How do you persuade a protein surface to give up its water? The site considered here mixes oily side chains, charged ones and polar backbone, spread over helix, strand and loop. A binder has to cover some of that surface without leaving the polar groups it buries short of partners.

The target is UPF0102 protein HY074_12455, from a Deltaproteobacteria bacterium: MEKKPDLKPGPSTRERGLAAELLVRRHLVAGGFAFIESNFYWKGGELDLIFLDQAGVLVFVEVRSAADDSAWLRYTVSGAKQRRLINTALRYRMIRDFARRLPYRFDMAWVEGTRVEHWKNVLMT

The binder is a nanobody, and it starts as: QVQLVESGGGLVQPGRSLRLSCAASGYDIGNSYTAWYRQAPGKQRELVASIIGKSYIYYADSVKGRFTISRDNGKNTVYLQMNSLKPEDTAVYYCNVGFNEYWGQGTQVTVSS

Residues are numbered sequentially along each chain, with no antibody numbering scheme. Every structure here is computed, and every verdict on binding comes from a prediction of the interface, never a measurement. Each step mutates the nanobody's binding loops (CDR1, CDR2 and CDR3) and is compared with the working design, the best so far. At the outset, the model cannot place the nanobody on the target with confidence.

What happens with Tyr56Leu in CDR2 and Phe99Val in CDR3? Prediction: the pair is far more likely to bind, by the model, and becomes the working design. A defined complex appears. The binder's Leu56 rests against the target's Leu52 and Leu102. Its Val99 forms a backbone-to-backbone hydrogen bond with the target's Ile36 and packs against Ile36, Glu37 and Phe98. Smaller aliphatic side chains may fit where the rings did not, though neither mutation can be credited alone.

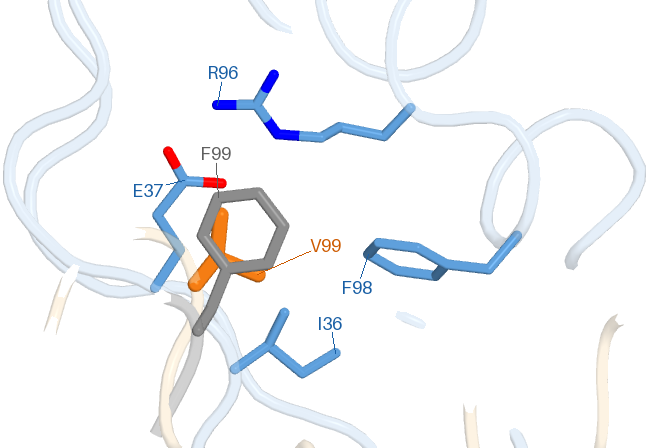
Phe99Val beside the target's Ile36, Glu37, Arg96 and Phe98, with the old side chain gray, the new one orange and target residues blue. Each close-up shows one of several predicted models, with close polar atoms joined by dashes; the description keeps to bonds found in a majority of the models.

What about Tyr33Arg in CDR1 together with Tyr58Thr in CDR2? Prediction: very harmful, so the working design stays. Arg33 keeps the tyrosine's backbone hydrogen bond to the target's Phe35 and its contact with Ile36, but loses Phe98. Tyr58 hydrogen-bonds to the target's Asp97 and packs on Asp97 and Phe98, whereas threonine only grazes Phe98. Uncovering that oily ring from both sides may be the cost, but the blame cannot be divided.

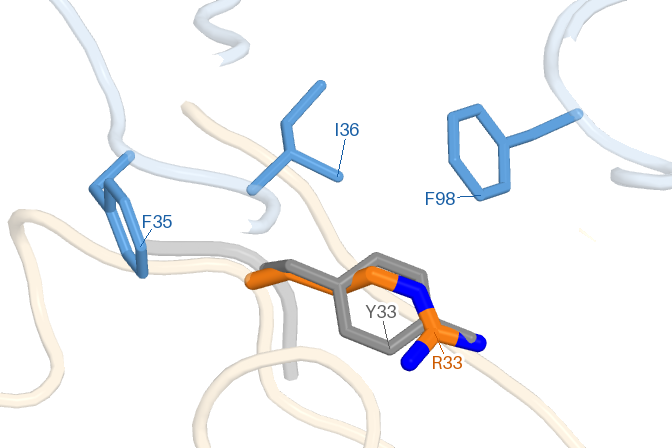
Tyr33Arg with the target's Phe35, Ile36 and Phe98.

How does Ile52Phe in CDR2 fare? Prediction: binding becomes far less likely, and isoleucine is retained. The binder's Ile52 nestles among the target's Ile36, Leu52 and Phe98, and with phenylalanine the model finds no reliable arrangement. Both side chains are hydrophobic, so the trouble is probably size and shape.

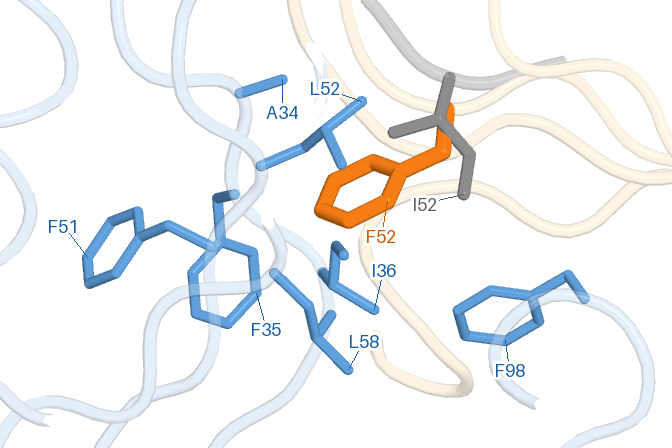
Ile52Phe laid onto the earlier design's pose, near target residues including Ile36, Leu52 and Phe98.

What does Tyr58Asp do? Prediction: it is harmless but brings no gain, and tyrosine stays. The hydrogen bond to the target's Asp97 gives way to two negative charges close together, while contact with Phe98 survives. The contacts do not explain this tolerance. It does suggest that the Tyr58 hydrogen bond is dispensable, and casts some suspicion on Arg33 in the earlier pair.

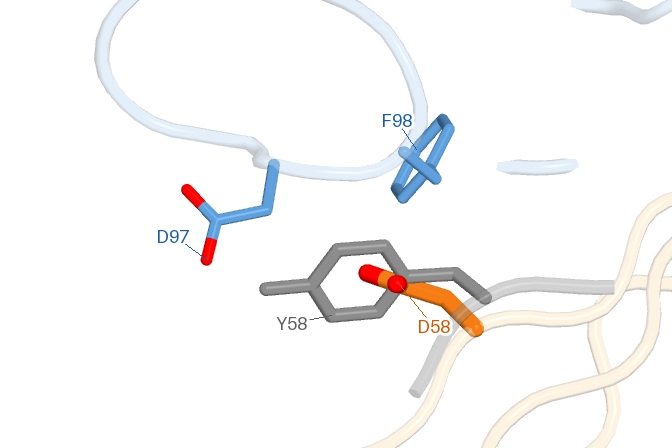
Tyr58Asp with the target's Asp97 and Phe98.

What comes of Gly98Ala in CDR3? Prediction: the mutation is helpful and joins the working design. Glycine only brushes the target's Phe35 and Ile36, while alanine's methyl group packs against Phe35. It plausibly fills a small gap beside the ring, and may also make the backbone less floppy.

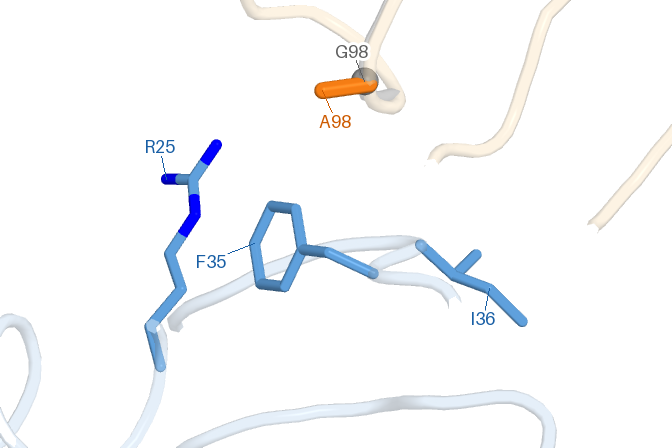
Gly98Ala with the target's Arg25, Phe35 and Ile36.

And Val99Gly, next door? Prediction: by the model, this variant is far less likely to bind, so valine remains. Valine supplies a backbone hydrogen bond to the target's Ile36 and packing on Ile36, Glu37 and Phe98; with glycine, the complex is no longer confidently placed. Glycine could make the same backbone bond, so the side chain seems to matter, both for covering the target and for favoring an extended backbone.

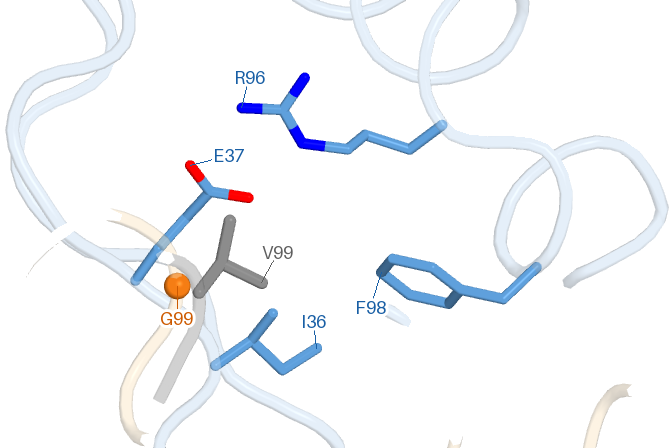
Val99Gly with the target's Ile36, Glu37, Arg96 and Phe98.

Where does Thr34Ser in CDR1 lead? Prediction: it is harmful and is not kept. Neither residue touches the target consistently, so the contacts offer no explanation. Threonine's branched side chain may help hold the neighboring stretch of the binder in shape.

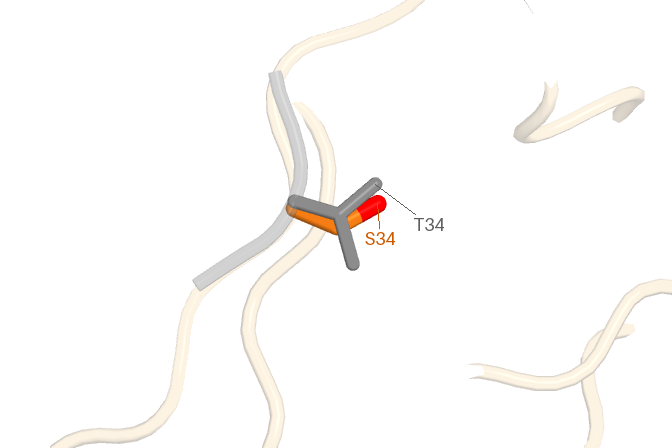
Thr34Ser, with no target residue close enough to draw.

What is the effect of Tyr33Trp? Prediction: the model finds it very harmful, and tyrosine keeps its place. Tryptophan makes the same backbone hydrogen bond to the target's Phe35 and the same contacts with Ile36 and Phe98, so the loss is not evident from its partners. Together with the arginine variant, this hints that the position depends on tyrosine's particular shape.

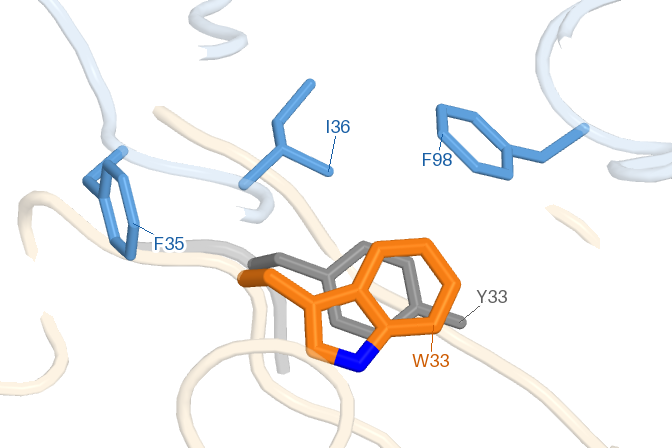
Tyr33Trp with the target's Phe35, Ile36 and Phe98.

How about Ser32Asp in CDR1? Prediction: binding is more likely, and aspartate is carried forward. Like serine, it hydrogen-bonds to the backbone of the target's Phe35, but it also packs against that residue. Meanwhile the binder's Asn31 loses its contact with the target's Val29 and its own backbone bond to Phe35. Combining a hydrogen bond with closer packing at position 32 apparently outweighs those losses.

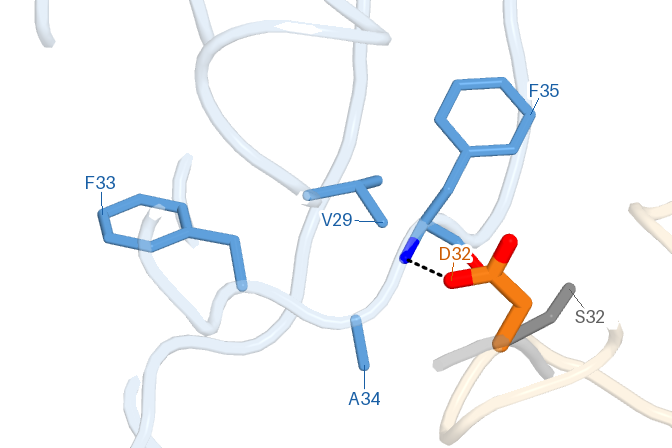
Ser32Asp with the target's Val29, Phe33, Ala34 and Phe35.

What does Leu56Glu bring? Prediction: a large drop in the likelihood of binding, so leucine stays. Leucine reaches both Leu52 and Leu102 of the target, and glutamate keeps only Leu52. A carboxylate is costly to strip of water, and these oily neighbors probably offer it nothing in return.

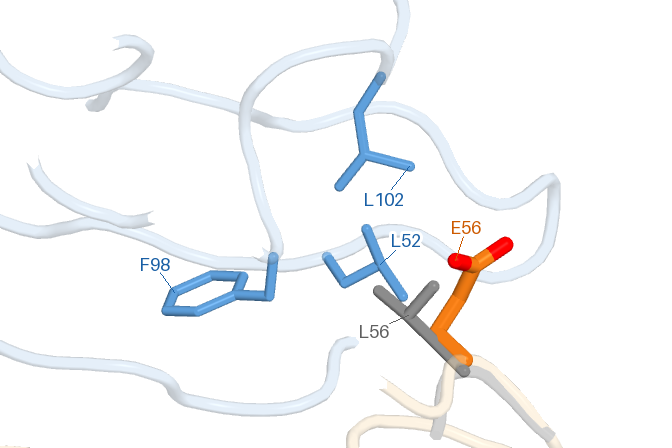
Leu56Glu with the target's Leu52, Phe98 and Leu102.

How does the model respond to Ser55Asn in CDR2? Prediction: the swap is harmless, with no advantage, and the working design is unchanged. Neither side chain has a lasting contact with the target, which is consistent with one small polar residue serving as well as another here.

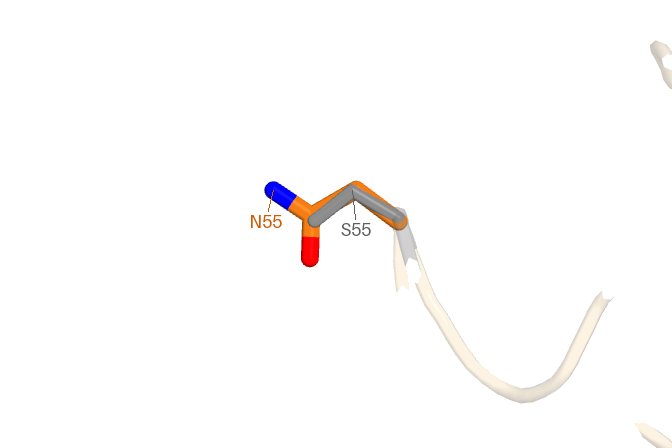
Ser55Asn, with no target residue near enough to be shown.

What happens with Asp32Ile? Prediction: this variant is less likely to bind, and aspartate remains. Isoleucine still packs on the target's Phe35, but the hydrogen bond to its backbone is gone. The binder's Asn31 regains its backbone bond to Phe35 and Val99 picks up the target's Arg96, evidently without making up the difference. Packing alone seems insufficient at position 32.

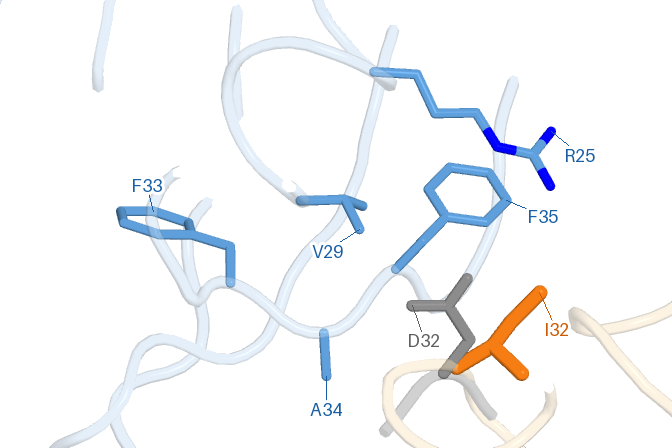
Asp32Ile with the target's Arg25, Val29, Phe33, Ala34 and Phe35.

And Val99Ile? Prediction: essentially neutral, so valine is retained. In the current working design, valine bonds to the backbone of the target's Ile36 and packs on Ile36 and Glu37. Isoleucine keeps all of this and also reaches Arg96 and Phe98, with no predicted benefit. Both residues branch at the beta carbon, which may matter more than extra reach.

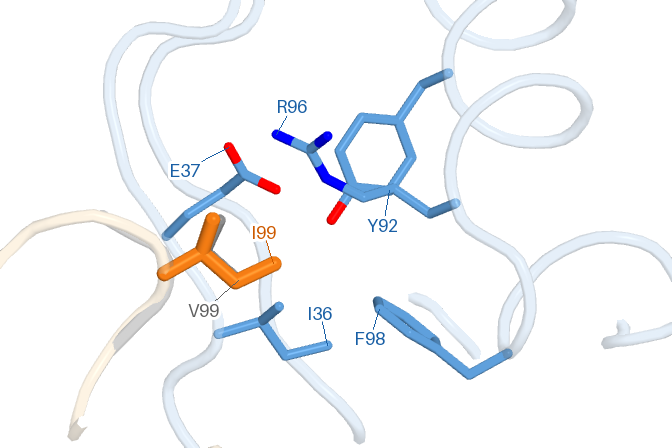
Val99Ile with the target's Ile36, Glu37, Tyr92, Arg96 and Phe98.

What comes of pairing Tyr27Trp in CDR1 with Gly53Ser in CDR2? Prediction: the combination is harmful, and neither mutation is adopted. Tyr27 hydrogen-bonds to the target's Arg25, whereas tryptophan only packs against it. Gly53 skims the target's Ala34, serine skims both Ala34 and Leu52, and the binder's Asn31 gains contact with Ala34. The lost hydrogen bond is a plausible cause, but so is giving up glycine's backbone freedom.

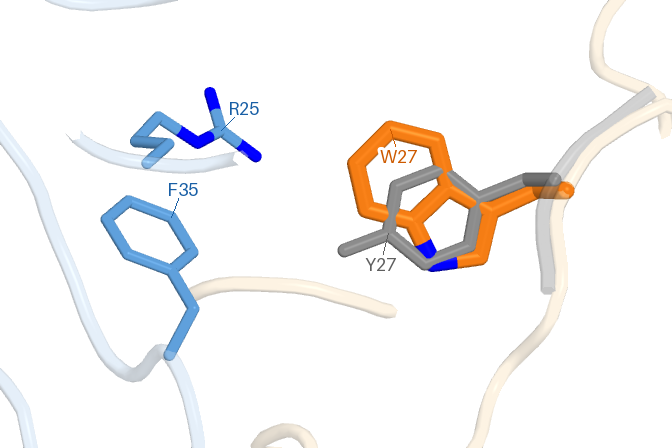
Tyr27Trp with the target's Arg25 and Phe35.

How does Glu101Trp in CDR3 turn out? Prediction: it makes binding less likely, and glutamate stays. Glu101 forms a salt bridge with the target's Arg25. Tryptophan instead packs on the target's Leu22, Arg25 and Phe35 and hydrogen-bonds to Ser38, while the binder's Tyr27 loses its bond to Arg25. The broader footprint apparently cannot compensate for taking away the arginine's polar partners.

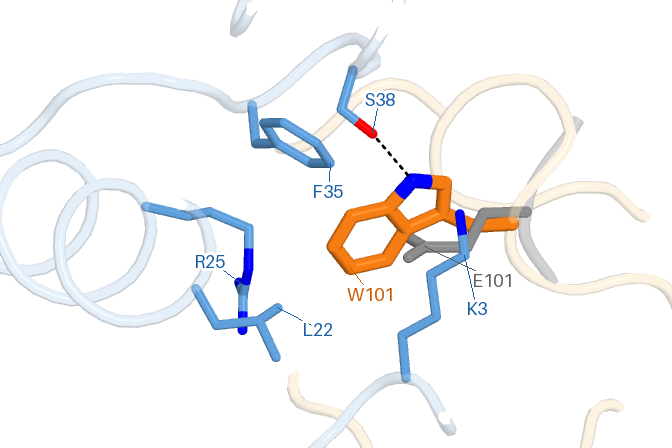
Glu101Trp with the target's Lys3, Leu22, Arg25, Phe35 and Ser38.

What about Ile52Trp? Prediction: it is very harmful and is set aside. Isoleucine's packing against the target's Ile36, Leu52 and Phe98 gives way to a complex the model cannot settle on. As with phenylalanine, a broad, rigid ring is probably too much for this space.

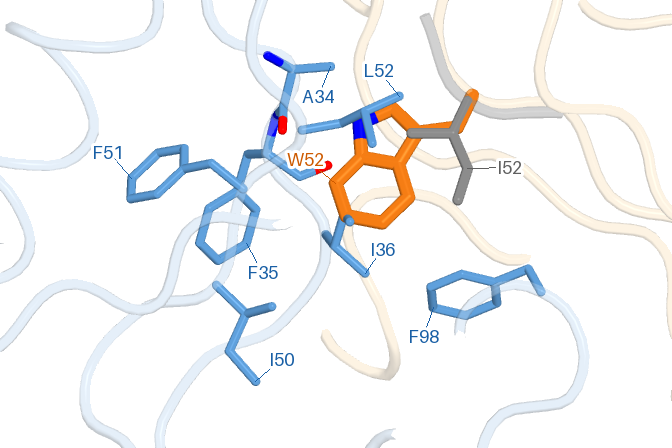
Ile52Trp laid onto the earlier design's pose, near target residues including Phe35, Ile36, Leu52 and Phe98.

What does Asp32Gly do? Prediction: by the model, binding is less likely, so aspartate is kept. Glycine loses both the hydrogen bond and the packing at the target's Phe35, making only glancing contact with Ala34 and Phe35. Serine offers the bond, isoleucine the packing and glycine neither, which suggests that aspartate's advantage is supplying both.

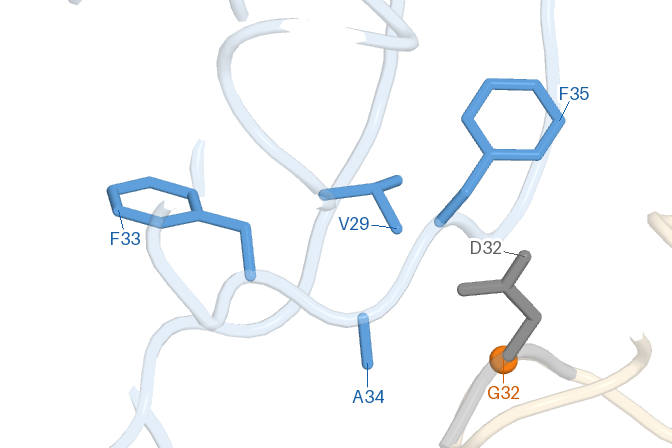
Asp32Gly with the target's Val29, Phe33, Ala34 and Phe35.

What happens when Tyr27His is combined with Asp32Pro? Prediction: the pair is very harmful, and the working design stands. Tyr27 bonds to the target's Arg25 and Asp32 to the backbone of Phe35, but the variant has no dependable binding position. Histidine is shorter than tyrosine, and proline restricts the backbone and lacks an amide hydrogen. Either mutation, or both, could be responsible.

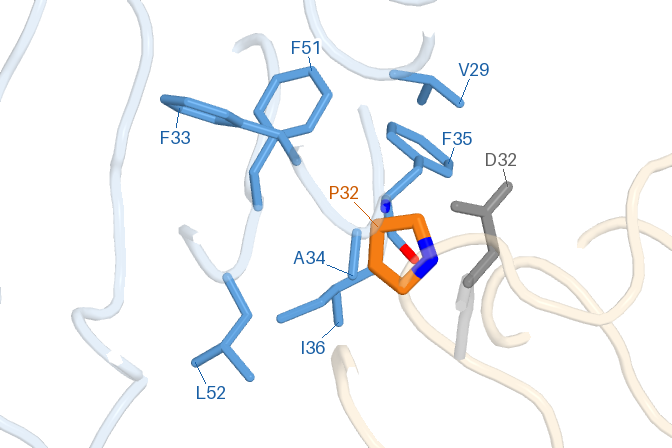
Asp32Pro laid onto the earlier design's pose, near target residues including Val29, Phe33, Ala34 and Phe35.

The best design overall carries Ser32Asp, Tyr56Leu, Gly98Ala and Phe99Val. It has a confidently predicted interface and is far more likely to bind than the start, by the model.

Its sequence is: QVQLVESGGGLVQPGRSLRLSCAASGYDIGNDYTAWYRQAPGKQRELVASIIGKSLIYYADSVKGRFTISRDNGKNTVYLQMNSLKPEDTAVYYCNVAVNEYWGQGTQVTVSS

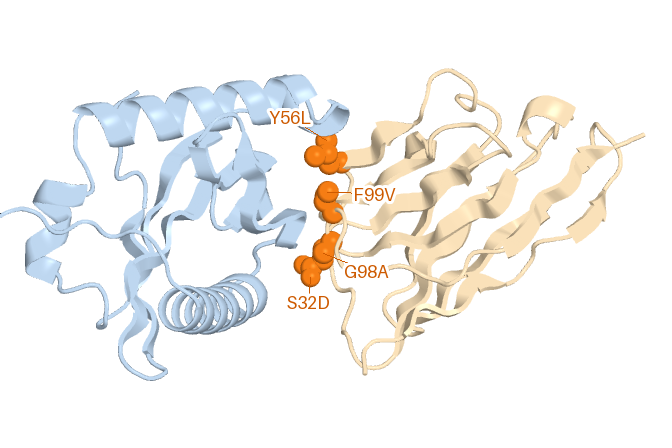
The whole final complex, with the target pale blue, the binder pale orange and side chains that differ from the start as orange spheres.

So what does this target want? The predictions favor a binder that hydrogen-bonds to the strand backbone at the target's Phe35 and Ile36. In the nanobody, that means aspartate at 32, tyrosine at 33 and a beta-branched valine or isoleucine at 99, with alanine at 98 tucked against Phe35. The target's oily patch of Ile36, Leu52, Phe98 and Leu102 appears best covered by aliphatic side chains, the binder's Ile52 and Leu56. The target's Arg25 seems to prefer polar partners, supplied by the binder's Glu101 and Tyr27, although Tyr27 is never changed alone. Binder positions 55 and 58 show some tolerance, while Thr34 is worth keeping despite having no steady contact.

The predictions argue against aromatic rings at binder position 52, tryptophan at 33 or 101, glutamate at 56, and glycine at 32 or 99. Across this site, they favor a side chain of the right size and polarity over one that simply touches more of the target.